# A nanobody against the strands and loops of a BrnT toxin

A protein surface that mixes nonpolar side chains, exposed backbone and charges is awkward to recognize. A partner must cover the nonpolar patches while compensating the polar groups that it strips of water. The site considered here, on a bacterial BrnT family toxin, poses this problem across several strands and their neighboring loops and helices.

Target sequence: MLFEWDELKNLRNVQKHGISFEDAARIFEQPALTYFDRGGPYGEDRYIAIGFVGGTLATVVFVQRGEQLTRIISARKATRQEERQYERGY

Starting nanobody: EVQLVESGGGLVQAGGSLRLSCAASGSISSINQMGWYRQAPGKQRVVVASIISNGMKMYSNSVKGRFTISRDNAKNTVYLQMNSLKPEDTAVYYCWLFDSSLRQYWGQGTQVTVSS

Every structure and outcome below reflects a computational model's picture of the interface rather than an experiment. Numbering is sequential along each chain and follows no antibody scheme.

In the starting model, the nanobody's CDR2 loop lies against target Y47, F62 and Q64 and reaches E67. CDR1 hydrogen-bonds to the backbone of target T34, and CDR3 covers target A32 and L33. Each variant is made from and compared with the reference, the best design so far.

## 1. N32Q+L102D

Predicted affinity falls sharply with N32Q+L102D. In the reference, N32 of CDR1 hydrogen-bonds to the backbone of target T34, while L102 of CDR3 rests on target L33 and Q85. The variant cannot be placed reliably, so its contacts are unknown. Burying a carboxylate beside a leucine is a plausible cost, although the longer amide at 32 may contribute.

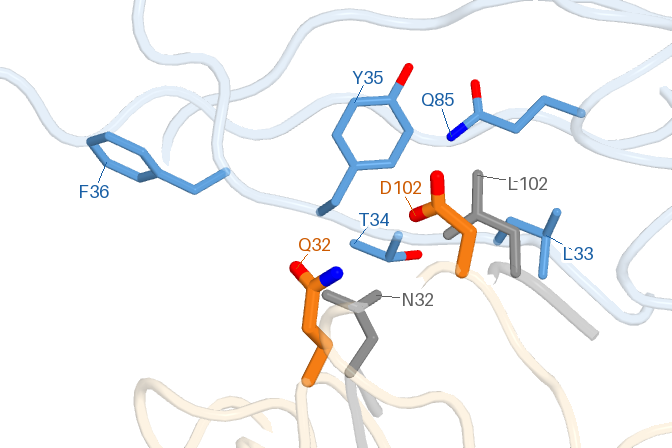
N32Q+L102D near target L33, T34 and Q85, with old side chains in gray, new ones in orange and target residues in blue. Only one of the repeated predictions is pictured each time, with dashes for its possible hydrogen bonds; only those that persist from model to model count as bonds in the text.

## 2. N54I+K57V

The CDR2 pair N54I+K57V scores below the reference. Beforehand, N54 hydrogen-bonds to target Y47, and K57 lies against target E67. Branched hydrocarbons can neither supply that hydrogen bond nor complement an acid. Either loss could matter, but the model offers no dependable arrangement to inspect.

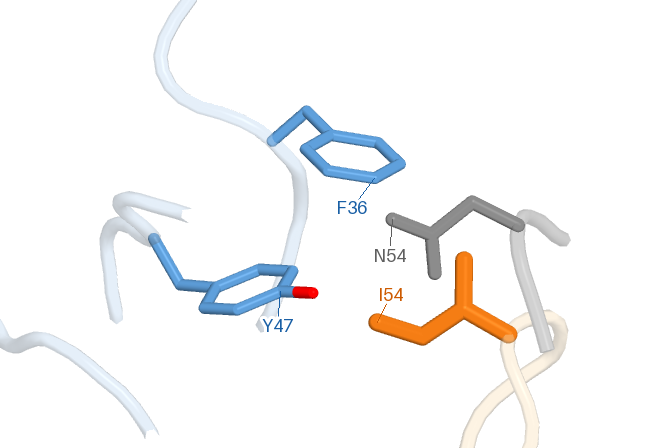
N54I beside target F36 and Y47.

## 3. Y59R+L102F

Y59R+L102F is predicted to be beneficial and becomes the reference. In CDR2, Y59 makes a backbone hydrogen bond with target M1 and leans on target E67. Arginine instead engages E67 through both a backbone hydrogen bond and a salt bridge. In CDR3, F102 keeps leucine's contacts with target L33 and Q85 and also reaches Y35. Charge pairing and broader aromatic contact are both reasonable explanations, and their shares cannot be separated.

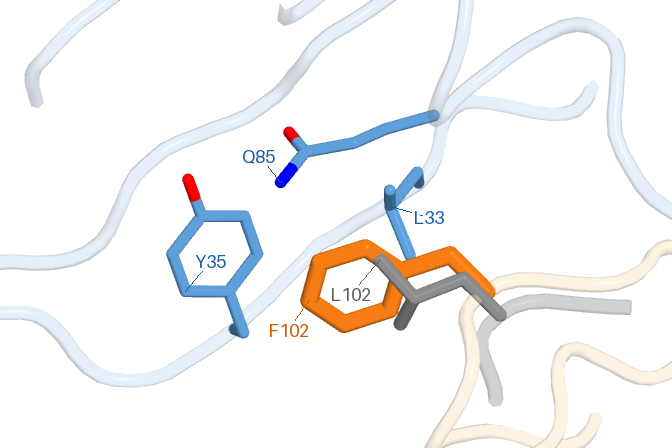
L102F among target L33, Y35 and Q85.

## 4. S101D+F102M

The calculation disfavors S101D+F102M, both in CDR3. Residue 101 only grazes target R88 as either serine or aspartate, so the added charge finds no salt bridge. M102 retains target L33 and Q85 and gains a backbone hydrogen bond with G89, but loses Y35. The framework also adjusts: binder Y37 gains contact with target Q30, while binder R45 and V47 lose backbone hydrogen bonds. A flexible thioether may cover this patch less well than a ring.

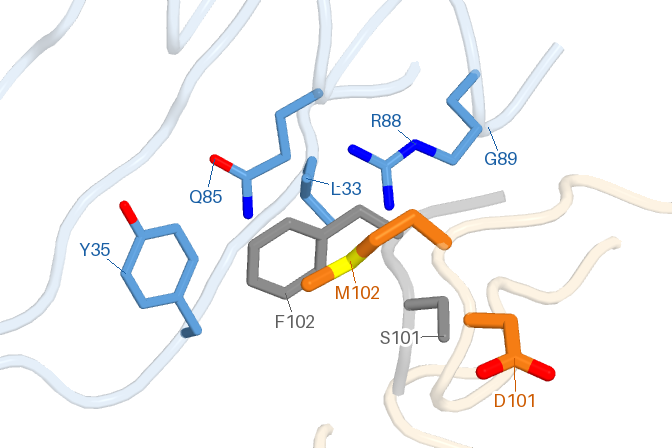
S101D+F102M with target L33, Y35, Q85, R88 and G89.

## 5. M58T+R59W

M58T+R59W is expected to hurt. In CDR2, M58 spans target M1, F28, F62 and Q64, whereas the shorter threonine reaches only M1 and F28. W59 gives up arginine's bonds to target E67 and finds no lasting partner, and binder K57 loses E67 as well. The decline probably reflects thinner packing, lost charge pairing or both.

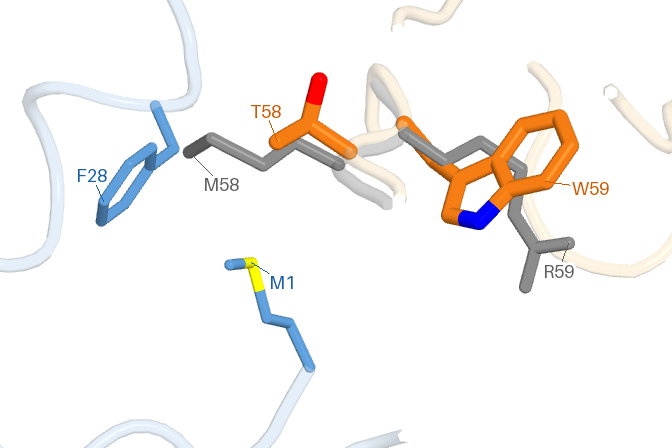
M58T+R59W near target M1 and F28, with the old binder superimposed on the new pose.

## 6. M56F+F98L

M56F+F98L scores far below the reference. M56 of CDR2 ordinarily fits against target Y47, F62 and Q64, and F98 of CDR3 covers target A32 and L33. No trustworthy pose emerges for the variant. Both swaps preserve nonpolar character, which suggests a problem of shape: a rigid ring may crowd position 56, or leucine may underfill position 98.

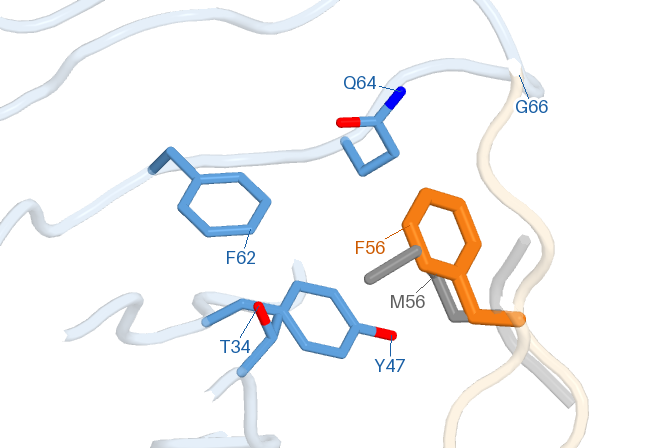
M56F near target Y47, F62 and Q64, with the variant overlaid on the earlier design's pose.

## 7. F98M+R103A

With the CDR3 swaps F98M+R103A, predicted affinity falls. M98 still meets target L33 but no longer A32, and trimming R103 to alanine leaves only faint contact with target G89. Elsewhere, binder Q33 loses its packing against target T34, and binder V47 its backbone bond with target E29. Both swaps reduce contact, so either could be responsible.

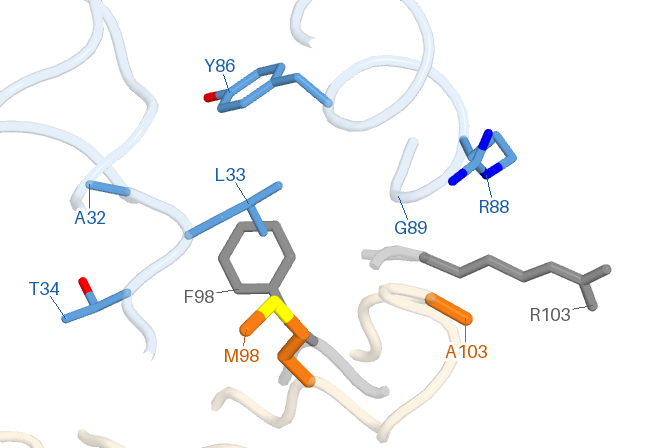
F98M+R103A with target A32, L33, T34 and G89.

## 8. K57Q+F98M

K57Q+F98M is strongly disfavored. It removes a positive charge beside target E67 and the ring over target A32 and L33, and the resulting complex is too uncertain to interpret. Since variant 7 shares F98M and suffers less, K57 may matter more than R103, although neither swap is seen alone.

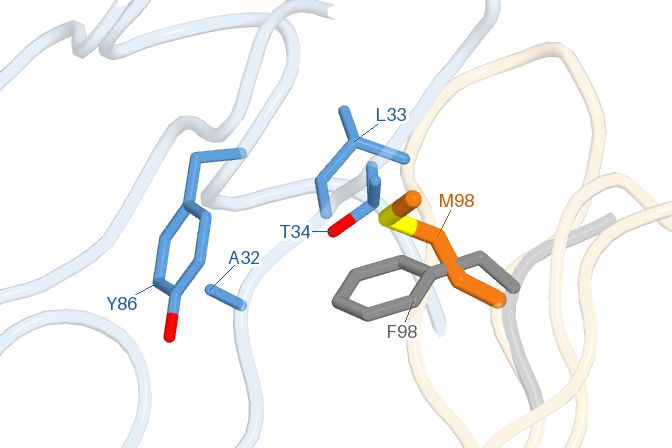
F98M near target A32, L33, T34 and Y86, with the variant placed on the earlier design's pose.

## 9. N32T+W96L

N32T+W96L is predicted to be neutral, and the reference stays. T32 loses the hydrogen bond to the backbone of target T34 and merely brushes that strand. In CDR3, L96 contacts target P31 as tryptophan does. Binder R59 adds packing against target E67, while binder R45 and V47 lose backbone bonds. Unless the swaps offset one another, neither the N32 hydrogen bond nor the large ring at 96 appears essential.

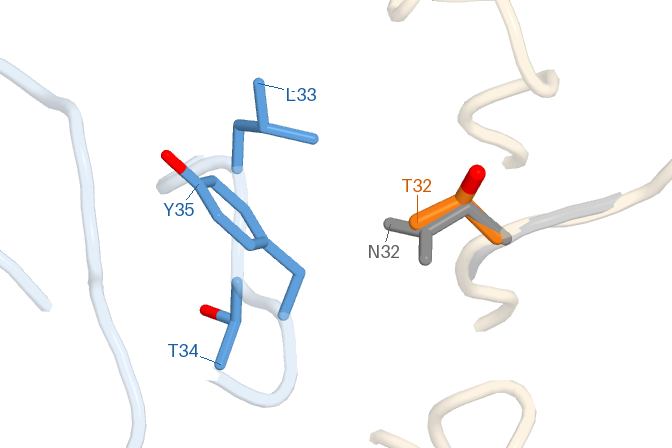
N32T alongside target L33, T34 and Y35.

## 10. I52L+R59Y

Predicted affinity falls steeply for I52L+R59Y, both in CDR2. I52 contacts target T34 and Y47, but leucine, branched one carbon farther out, keeps only Y47. Restoring Y59 exchanges the bonds to target E67 for the original backbone bond with target M1. Binder Q33, R45 and V47 also lose contacts. The missing salt bridge is a likely cost, possibly compounded by a poorer fit at 52.

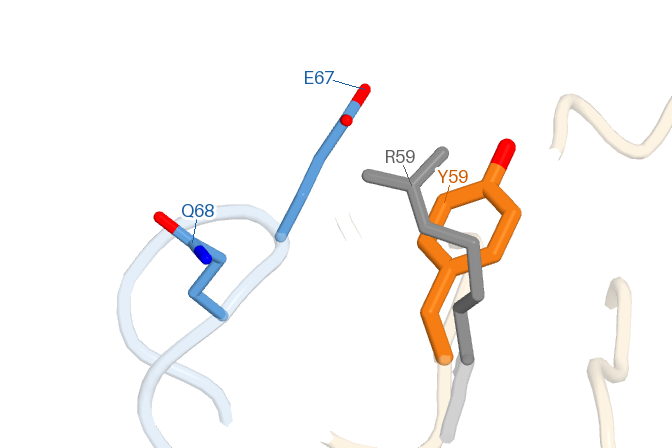
R59Y beside target E67 and Q68.

## 11. M58F+R59Y

M58F+R59Y is predicted to be strongly deleterious. F58 keeps target M1, F62 and Q64 but trades F28 for T34, and neighboring M56 loses target F62. Y59 now only skims target M1 and E67. A new hydrogen bond from binder N61 to the backbone of target M1 evidently does not compensate. Both returns to tyrosine fare badly, which supports a role for R59, though each comes with a second swap.

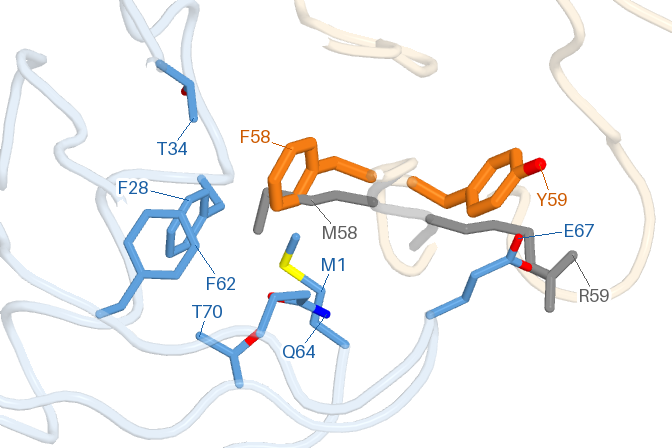
M58F+R59Y among target M1, F28, T34, F62, Q64 and E67.

## 12. F102L+R103E

F102L+R103E scores below the reference. Like methionine before it, L102 holds target L33 and Q85 and gains a backbone bond with G89, but misses Y35. E103 makes only glancing contact with target R88 and G89, where arginine rests on G89. The repeated loss of Y35 argues for the ring at 102, although the charge reversal may also count.

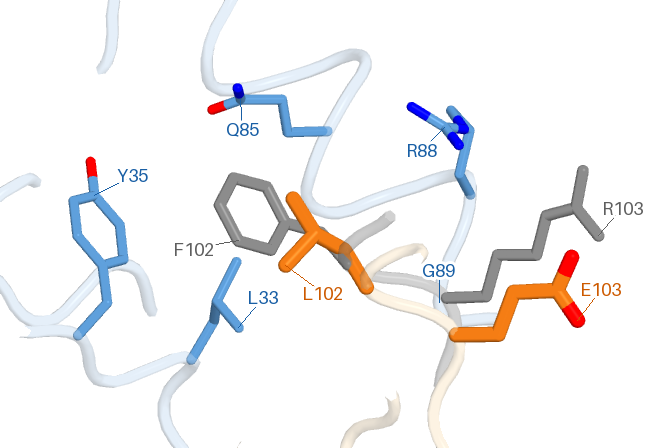
F102L+R103E with target L33, Y35, Q85, R88 and G89.

## 13. W96Y+S101I

Predicted affinity rises with the CDR3 pair W96Y+S101I, and both swaps are carried into the new reference. The local contacts do little to explain this: Y96 sits on target P31 as tryptophan does, and I101 remains at the fringe of target R88. Elsewhere, binder F98 gains contact with target P31, and binder R59 adds packing against target E67. The smaller ring may let the interface settle, but neither swap can be credited alone.

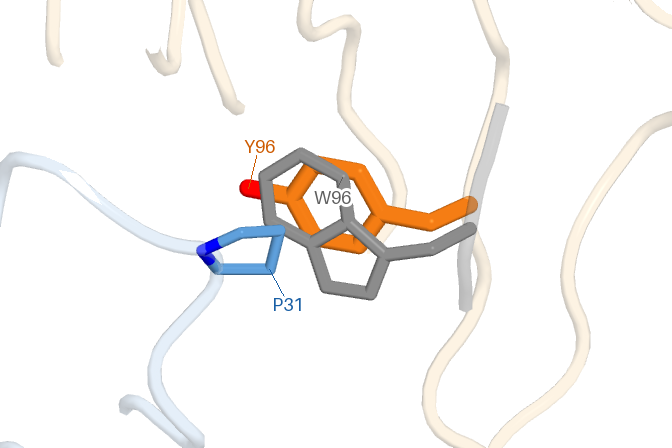
W96Y next to target P31.

## 14. N54R+R103K

N54R+R103K is expected to hurt considerably. R54 replaces the hydrogen bond to target Y47 with contact on target F36 and a salt bridge to D45, while binder I52 loses target Y35. K103 has no persistent partner, although R103 is itself only marginally in touch with target R88 and Y90. The larger contact change is at 54, which suggests that a new salt bridge need not repay the loss of a short, well-placed amide.

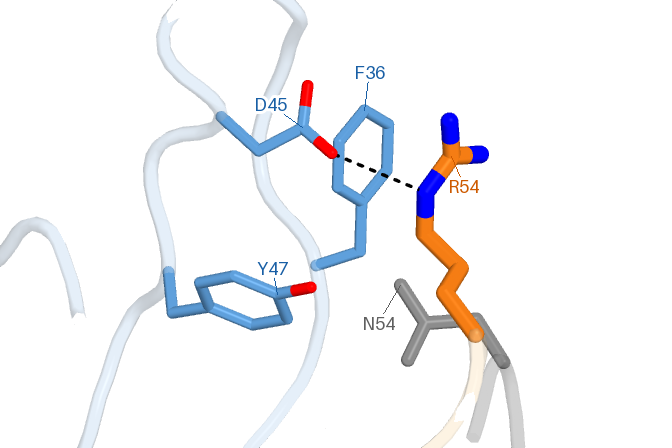
N54R with target F36, D45 and Y47.

## 15. N32L+R103M

The calculation heavily disfavors N32L+R103M. Leucine cannot reproduce the hydrogen bond from N32 to the backbone of target T34, and methionine removes a peripheral charge near target R88 and Y90. Without a reliable pose, the cause stays open. Threonine is tolerated at 32 in variant 9, so any penalty there may come from nonpolar bulk more than from the lost bond.

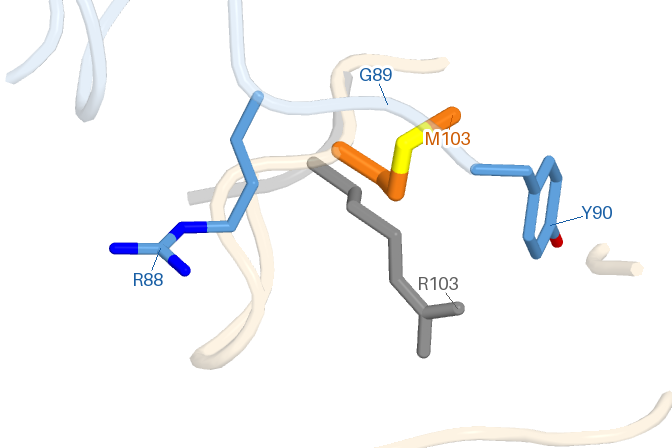
R103M near target R88, G89 and Y90, with the variant superimposed on the earlier design's pose.

## 16. Y96R+F98L

Y96R+F98L scores far below the reference. Together, Y96 and F98 cover the nonpolar target stretch of P31, A32 and L33. The swaps introduce a charge and remove both rings, and the model finds no convincing placement. F98L also appears in the large decline of variant 6, which casts suspicion on it, but desolvating arginine against proline could be costly too.

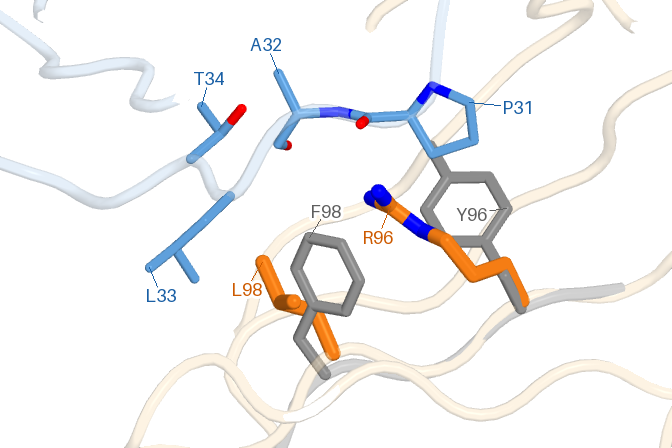
Y96R+F98L near target P31, A32, L33 and T34, with the variant overlaid on the earlier design's pose.

## 17. Y96W+R103E

Y96W+R103E is predicted to be deleterious. W96 still meets target P31, while residue 103 moves its faint contact from target R88 and Y90 to the like-charged E87. Binder Y37 gains hydrogen bonds to the backbone of target F28 and Q30, but binder V47 loses its backbone bond with target E29 and its packing against Q30 and P31. The larger ring may displace the framework, or the glutamate, also present in variant 12, may be unwelcome.

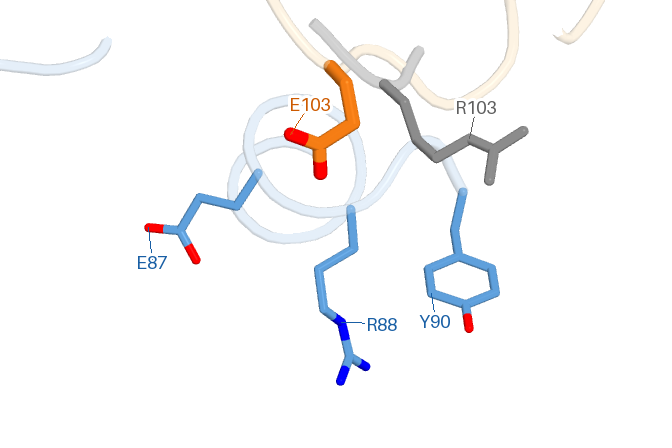
R103E near target E87, R88 and Y90.

## The resulting design and the site's preferences

The best design is variant 13, which carries Y59R+W96Y+S101I+L102F. It scores far above the starting nanobody, and its interface is predicted with moderate confidence.

Final sequence: EVQLVESGGGLVQAGGSLRLSCAASGSISSINQMGWYRQAPGKQRVVVASIISNGMKMRSNSVKGRFTISRDNAKNTVYLQMNSLKPEDTAVYYCYLFDSIFRQYWGQGTQVTVSS

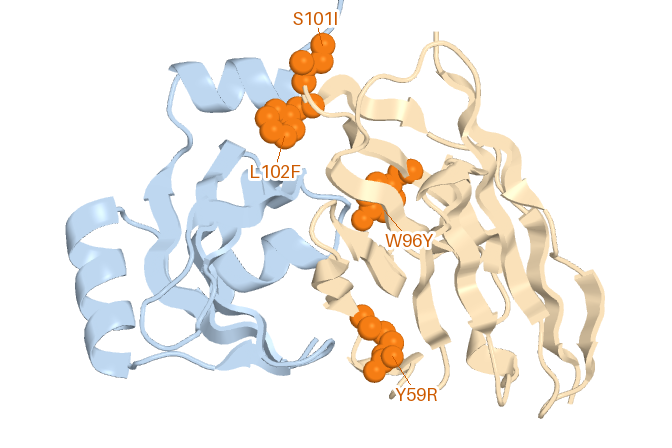
The whole final complex, with the target in pale blue, the binder in pale orange and side chains that differ from the start as orange spheres.

Because every variant pairs two swaps, preferences at single positions remain inferences. In CDR2, the predictions favor branched I52 and flexible M56 and M58 against the target's aromatic F28, Y47 and F62. Around these they favor a short amide at 54 to hydrogen-bond with target Y47, and positive side chains at 57 and 59 beside target E67, with R59 forming the salt bridge.

In CDR3, they favor rings: Y96 and F98 over target P31 to L33, and F102 reaching from target L33 to Y35. Position 96 appears to tolerate leucine, and position 32 in CDR1 seems to suit a small polar residue. Positions 101 and 103 are peripheral, although no variant that replaces R103 is favored. Binder Q33, R45 and V47 complete the modelled interface with hydrogen bonds along target E29 to T34.

The calculations discourage charges at 96 or 102, loss of the ring at 98 or 102, rings in place of the CDR2 methionines, and removal of the positive charges near target E67. Even exchanges among nonpolar residues are often disfavored, so this site appears to select for side-chain shape as well as hydrophobicity.